Substitutions in a minibinder against Cas2

The target was the CRISPR-associated endoribonuclease Cas2 from Phaeodactylibacter.

Target sequence: MTSYIISYDIGDDRLRDKVAALLQREGCTRVQKSVFFAPQFAIKELRALQAGLHALAGGKLAESDSILCVPVARKHLPTLLWEGASPGLEGTLKDRFHILI

Starting binder, 72 residues: SSQLEDLYNELRAKAIAGLERAGVSPEISEELLRELEDAFRAGEKEPSQAKAIINLLGKMNEIMPEIRKLAQ

Structure prediction before any mutation:
Amino acid sequence: MTSYIISYDIGDDRLRDKVAALLQREGCTRVQKSVFFAPQFAIKELRALQAGLHALAGGKLAESDSILCVPVARKHLPTLLWEGASPGLEGTLKDRFHILI
Amino acid sequence: SSQLEDLYNELRAKAIAGLERAGVSPEISEELLRELEDAFRAGEKEPSQAKAIINLLGKMNEIMPEIRKLAQ
């Protein structure tokens, strides 16, 4: 299982809002305006998220638009908790560690 | 190269392509690209790799809307 940082750069306001809503619905936590955190996704969960984003945005992205998924090494996650970078992010990381213990 | 550096190189390439499509002047282009590089260098000093990645992506998401406005 791997955590991901998902960033999107979408010019169209309506499509951008729909992408944000999909990410929230799929259990991702907003950490900045267009940056979300996907905690501890298995490959099936990631593929389902990618399929959902494709169904929503496929063929609708402008040439300059993008959606990017960046994998995060698990050993770096506890540092985010100590920084308190986002209340939503901190809560998500805590829940995942409780499940694994 | 580190994951942060690999991400920065990808983001820089996308910003350059956007600036070229928009026809942005070399002076303005250099200023926007410098902002991205500064975020990357700050991330190199950041102890949390995840925080460095989040902040770099956040800066990119500030720069790209500016490029779109200049294209209009």

All structures were modelled, and every binding outcome was predicted from them rather than measured.

The first round changed binder arginine 21 to serine, which was predicted to harm binding. In helix 1, Arg21 had only grazed target Glu63 and Ser64, and the variant could not be placed reliably on the target. A long, positive side chain may have suited the acidic glutamate. The starting design remained the parent sequence.

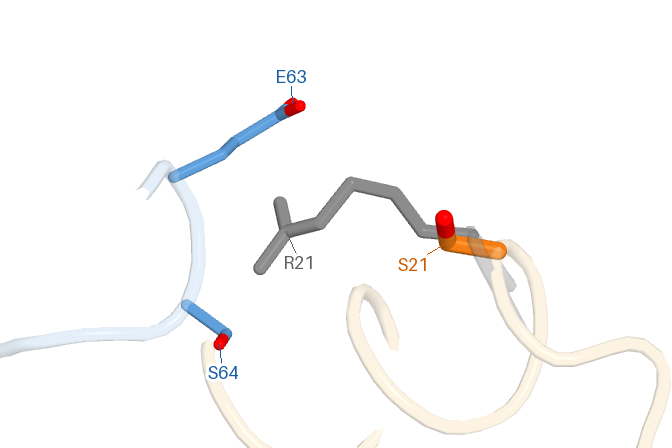
Arginine 21 to serine near target Glu63 and Ser64, with the old side chain gray, the new one orange and target residues blue. The close-ups each come from a single predicted structure, whose polar contacts are dashed; some don't hold up in repeat predictions, and the text doesn't count them.

For methionine 60 to phenylalanine, in helix 3, the computed result was tighter binding. Met60 had made no consistent contact, whereas Phe60 rested against target Asp9. The rigid ring probably covered surface that the flexible methionine had left open. This variant became the parent sequence.

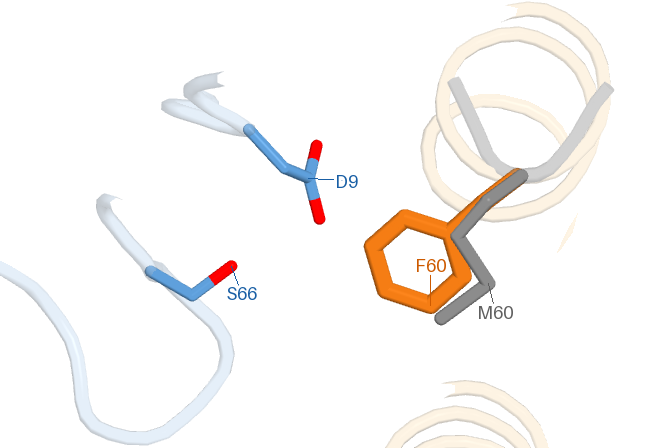
Methionine 60 to phenylalanine, with target Asp9 and Ser66.

Glycine 58 to lysine, also in helix 3, was expected to make binding much weaker. Gly58 had lain just within reach of target Gln32 and Val35, and the variant had no dependable docked position. There was probably too little room for a long, charged side chain.

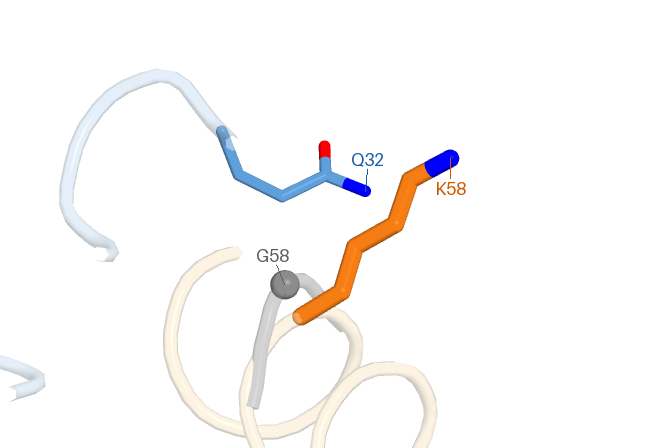
Glycine 58 to lysine, with target Gln32.

With leucine 57 to alanine, the binder's modelled hold loosened greatly. Leu57, in helix 3, had sat against Ser7 on a target strand, and the variant could not be positioned with confidence. Trimming it to a methyl group likely left a cavity.

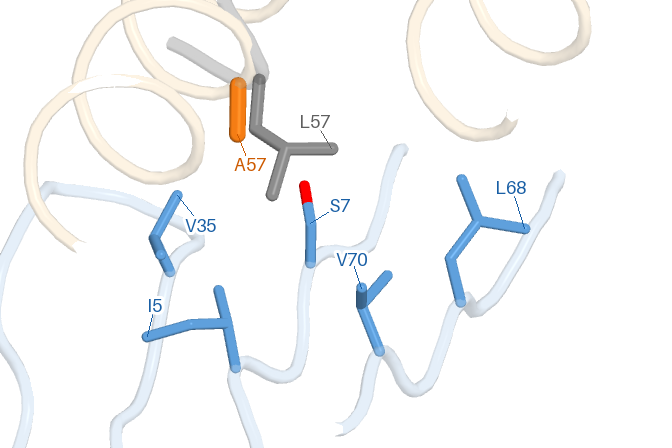
Leucine 57 to alanine, with target Ile5, Ser7, Val35, Leu68 and Val70.

After glycine 18 to serine, in helix 1, predicted binding held steady. Gly18 had had no regular partner, and Ser18 merely brushed target Ser64, apparently too lightly to matter. The substitution was not kept.

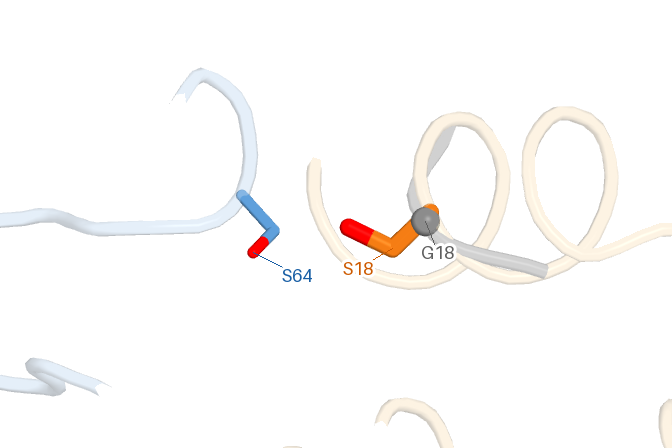
Glycine 18 to serine, with target Ser64.

The next round combined alanine 50 to proline with asparagine 61 to leucine, and the variant was predicted to associate far less readily than the parent sequence. In helix 3, Ala50 had touched target Leu80, while Asn61 had hydrogen-bonded to target Ser7 and the backbone of Ser34. No reliable complex emerged. Leucine could not have made those bonds, but this round alone could not apportion the loss.

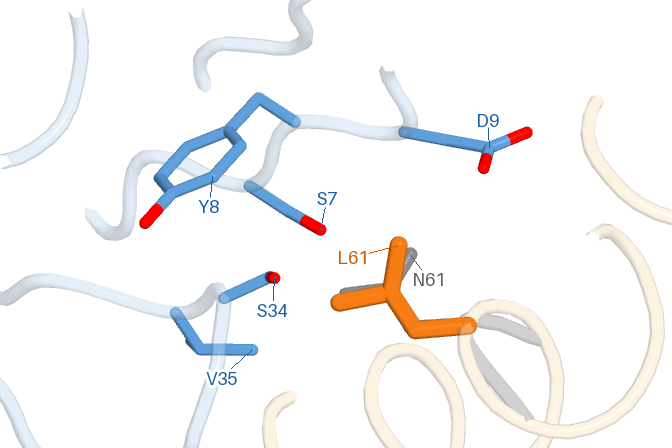
Asparagine 61 to leucine, with the variant overlaid on the earlier pose, near target Ser7, Asp9 and Ser34.

In the predictions, lysine 51 to valine was very harmful to binding. Lys51, in helix 3, had formed a salt bridge with target Glu83, and Val51 leaned on target Leu80 instead. The small hydrophobic contact seemed a poor exchange for the charge pair.

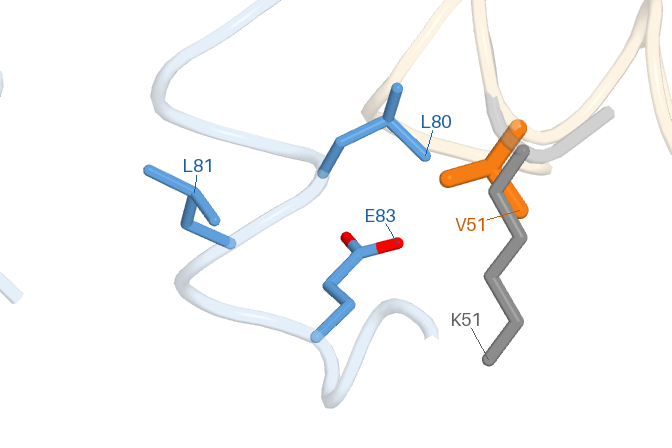
Lysine 51 to valine, with target Leu80, Leu81 and Glu83.

Alanine 50 to proline on its own gave tighter computed binding. Pro50 kept the contact with target Leu80 and added Val72 and His76, while binder Ser48 and Arg68 gained hydrogen bonds to target Thr79 and Ser64, respectively. Proline is often tolerated near the start of a helix, and its compact ring seemed to fit this patch. The variant became the parent sequence, and the result pointed to Leu61 as the problem in the earlier pair.

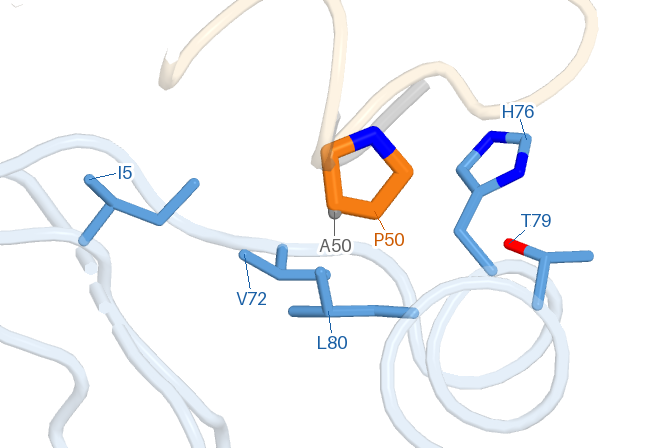
Alanine 50 to proline, with target Val72, His76, Thr79 and Leu80.

There was reason to expect much weaker binding from proline 50 to isoleucine. Ile50 retained only target Val72, the binder shifted, and the new hydrogen bonds from its Ser48 and Arg68 disappeared. The site apparently took alanine or proline more easily than a bulkier, branched side chain. Pro50 stayed.

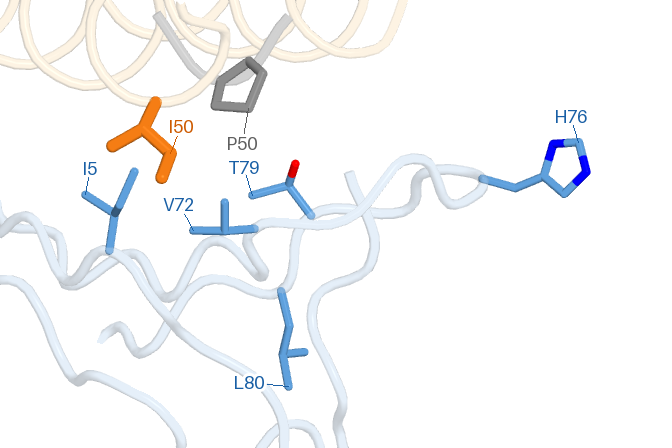
Proline 50 to isoleucine, with target Val72, His76 and Leu80.

With glycine 58 to serine, the modelled hold on the target was essentially unchanged. Ser58 settled against target Gln32 as binder Ile54 lost contact with it, and binder Asn61 regained its bond to the target's Ser34 backbone. Set beside the lysine result, this suggested room for a small residue only. The parent sequence kept Gly58.

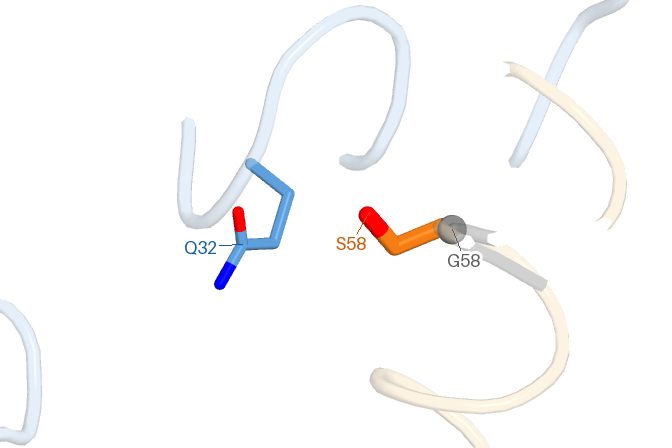
Glycine 58 to serine, with target Gln32.

Isoleucine 54 to phenylalanine made predicted binding deteriorate sharply. In helix 3, Ile54 had nestled among target Ile5, Val31, Gln32 and Leu80. Phe54 kept the hydrophobic partners, added Val35 and met Gln32 through a backbone hydrogen bond. These contacts did not explain the loss, though the ring may have been the wrong shape.

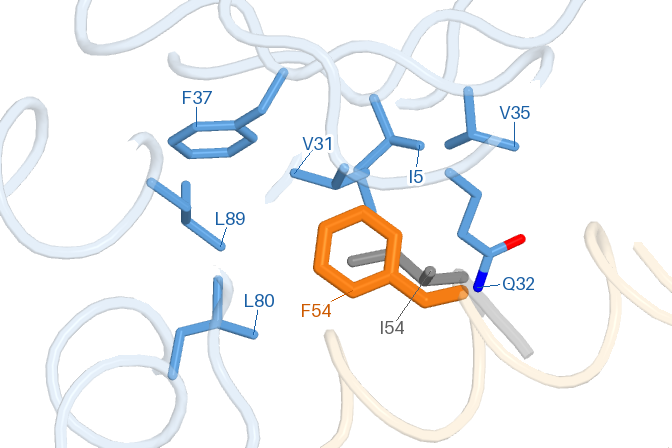
Isoleucine 54 to phenylalanine, with target Ile5, Val31, Gln32, Val35 and Leu80.

The variant carrying glutamate 10 to phenylalanine, in helix 1, was predicted to associate about as readily as the parent sequence. Phe10 lay against target Leu68, which Glu10 had only skimmed. Binder Lys14 and Asn61 gained hydrogen bonds to the target backbone, but Lys14 left target Ser66, and binder Arg68 lost bonds to target Asp9 and Ser64. The changes may have cancelled out, and Glu10 was retained.

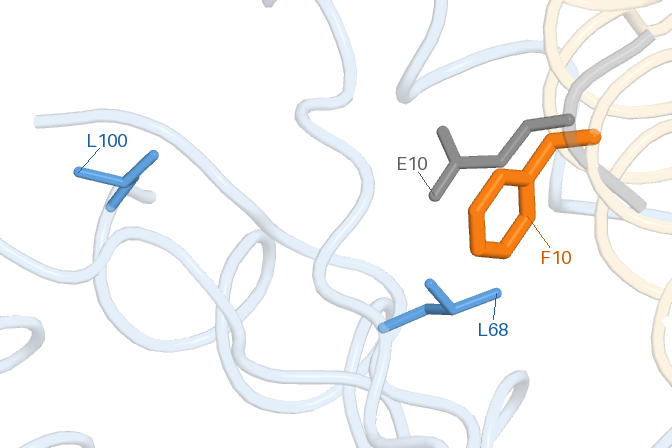
Glutamate 10 to phenylalanine, with target Leu68 and Leu100.

Together, glutamine 3 to methionine and arginine 21 to tyrosine, both in helix 1, were predicted to be very harmful to binding. Met3 still touched target Pro71 but lacked the hydrogen bond Gln3 had made to its backbone. Tyr21 had no lasting contact, whereas Arg21 had by then lain along target Glu63 and Ser64, forming a salt bridge with the former. Either polar loss could have been responsible.

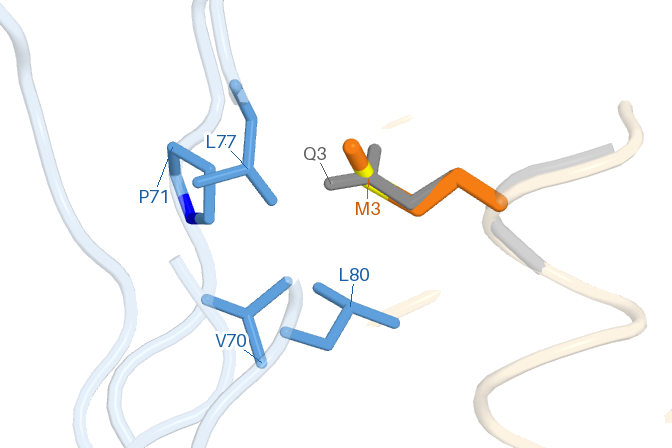
Glutamine 3 to methionine, with the old binder overlaid on the new pose, near target Val70 and Pro71.

Computed binding was far weaker for lysine 14 to valine. Lys14 had reached from helix 1 to target Ser66, and Val14 made no persistent contact. Valine was probably too short, and it also removed a positive charge and is less suited to helices.

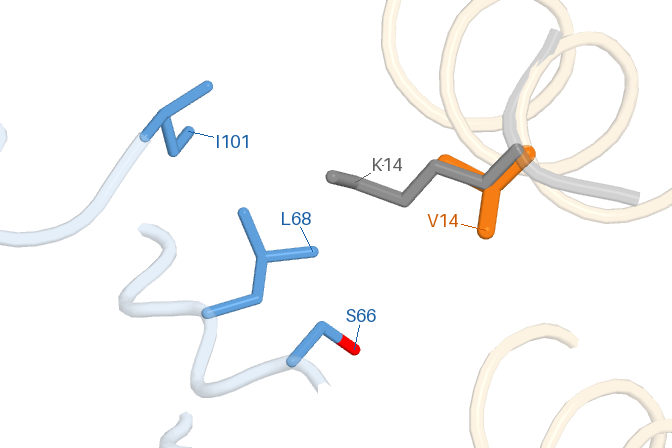
Lysine 14 to valine, with target Ser66, Leu68 and Ile101.

Asparagine 61 to histidine was expected to weaken binding greatly. His61 preserved the hydrogen bond to target Ser7 and pressed against Tyr8, Asp9 and Ser34, while binder Arg68 lost its bond to target Ser64. The ring may have crowded a site that suited a small amide, so hydrogen bonding alone seemed insufficient. Asn61 stayed.

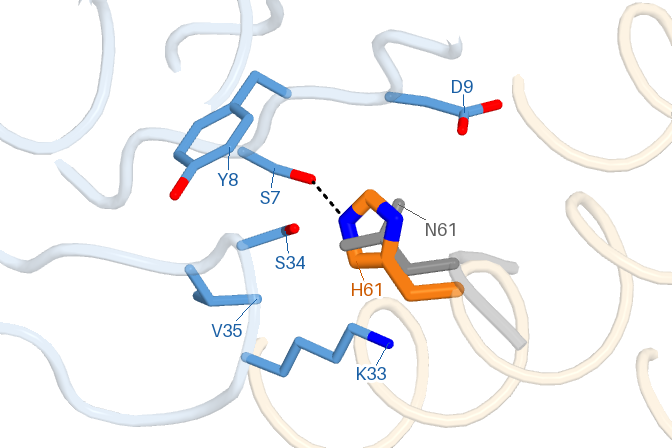
Asparagine 61 to histidine, with target Ser7, Tyr8, Asp9 and Ser34.

With lysine 14 to arginine and aspartate 38 to asparagine together, the modelled hold tightened. Arg14 lightly touched target Asp65, Ser66 and Leu68, while position 38, in helix 2, had no stable target contact before or after. Binder Glu46 was no longer close to the like-charged target Glu83, but binder Ser48 and Gln49 lost hydrogen bonds. The contacts did not clearly explain the gain, and neither substitution could be credited alone. Both entered the parent sequence.

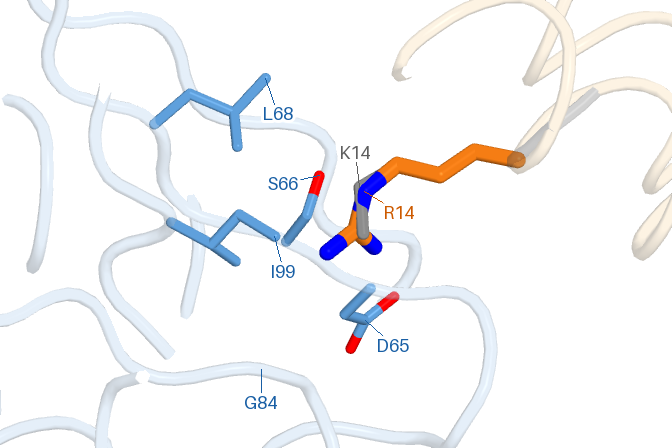
Lysine 14 to arginine, with the old binder overlaid on the new pose, near target Asp65, Ser66 and Leu68.

Leucine 57 to phenylalanine improved predicted binding. Leu57 had met target Ser7 and Val35, whereas Phe57 spanned Ile5, Ser7, Leu68 and Val70, and binder Asn55 gained a hydrogen bond to target Gln32. In keeping with the alanine result, this largely hydrophobic strand surface seemed to reward bulk. The variant became the parent sequence.

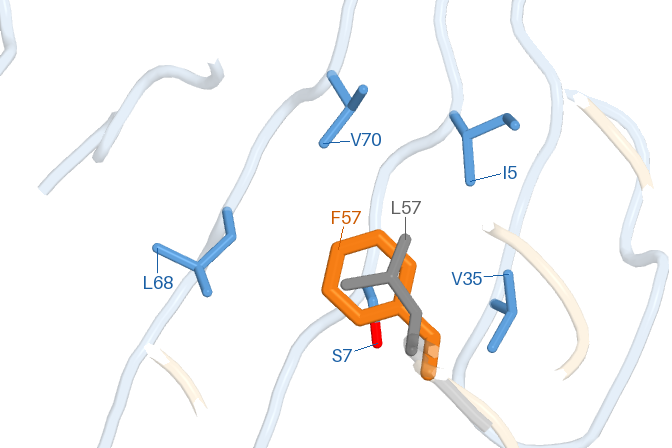
Leucine 57 to phenylalanine, with target Ile5, Ser7, Val35, Leu68 and Val70.

The variant with methionine 64 to leucine, in helix 3, was predicted to associate much less readily. Both side chains lay against target Asp9, but with leucine, binder Arg14, Arg21 and Phe60 lost their contacts with target Ser66, Ser64 and Asp9, respectively. The branched side chain may have unsettled its neighbours, and Met64 was kept.

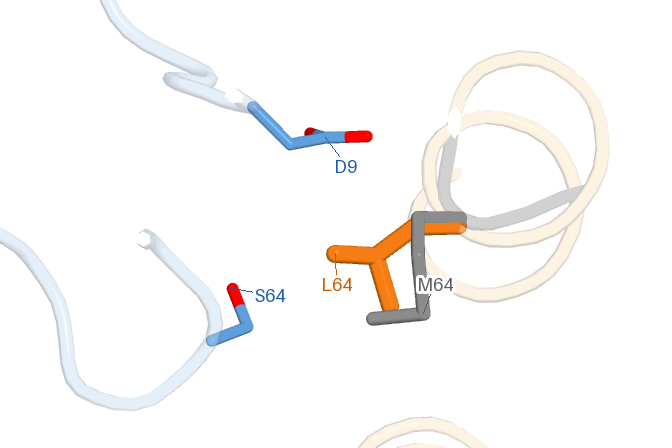
Methionine 64 to leucine, with the old binder overlaid on the new pose, near target Asp9 and Ser64.

The best design carried Arg14, Asn38, Pro50, Phe57 and Phe60, and was predicted to bind far better than the starting binder.

Final sequence: SSQLEDLYNELRARAIAGLERAGVSPEISEELLRELENAFRAGEKEPSQPKAIINLFGKFNEIMPEIRKLAQ

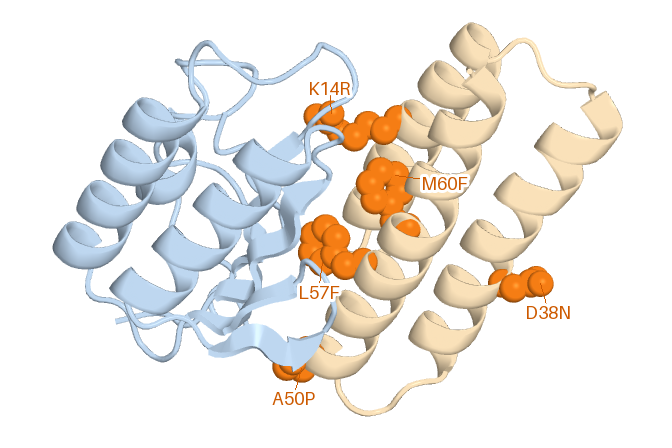
The whole final complex, with the target pale blue, the binder pale orange and the side chains that differ from the start as orange spheres.

Overall, the predictions favored a binder whose helix 3 laid Ile53, Ile54 and a large Phe57 across the target strands around Ile5, Val31 and Val70, with compact Pro50 by target Val72 and Phe60 and unbranched Met64 over target Asp9. Polar groups completed the modelled interface: binder Asn61 bonded to target Ser7, Asn55 to Gln32 and Gln3 to the Pro71 backbone, while binder Asp6 paired with target Arg96 and binder Arg68 with target Asp9 and Asp65. Long, positive side chains were preferred at binder positions 14, 21 and 51, and glycine or serine at 58. The predictions disfavored shrinking position 57, adding a ring at 54, putting branched residues at 50 or 64, replacing Asn61 with leucine or histidine, and trading the positive side chains for short, uncharged ones.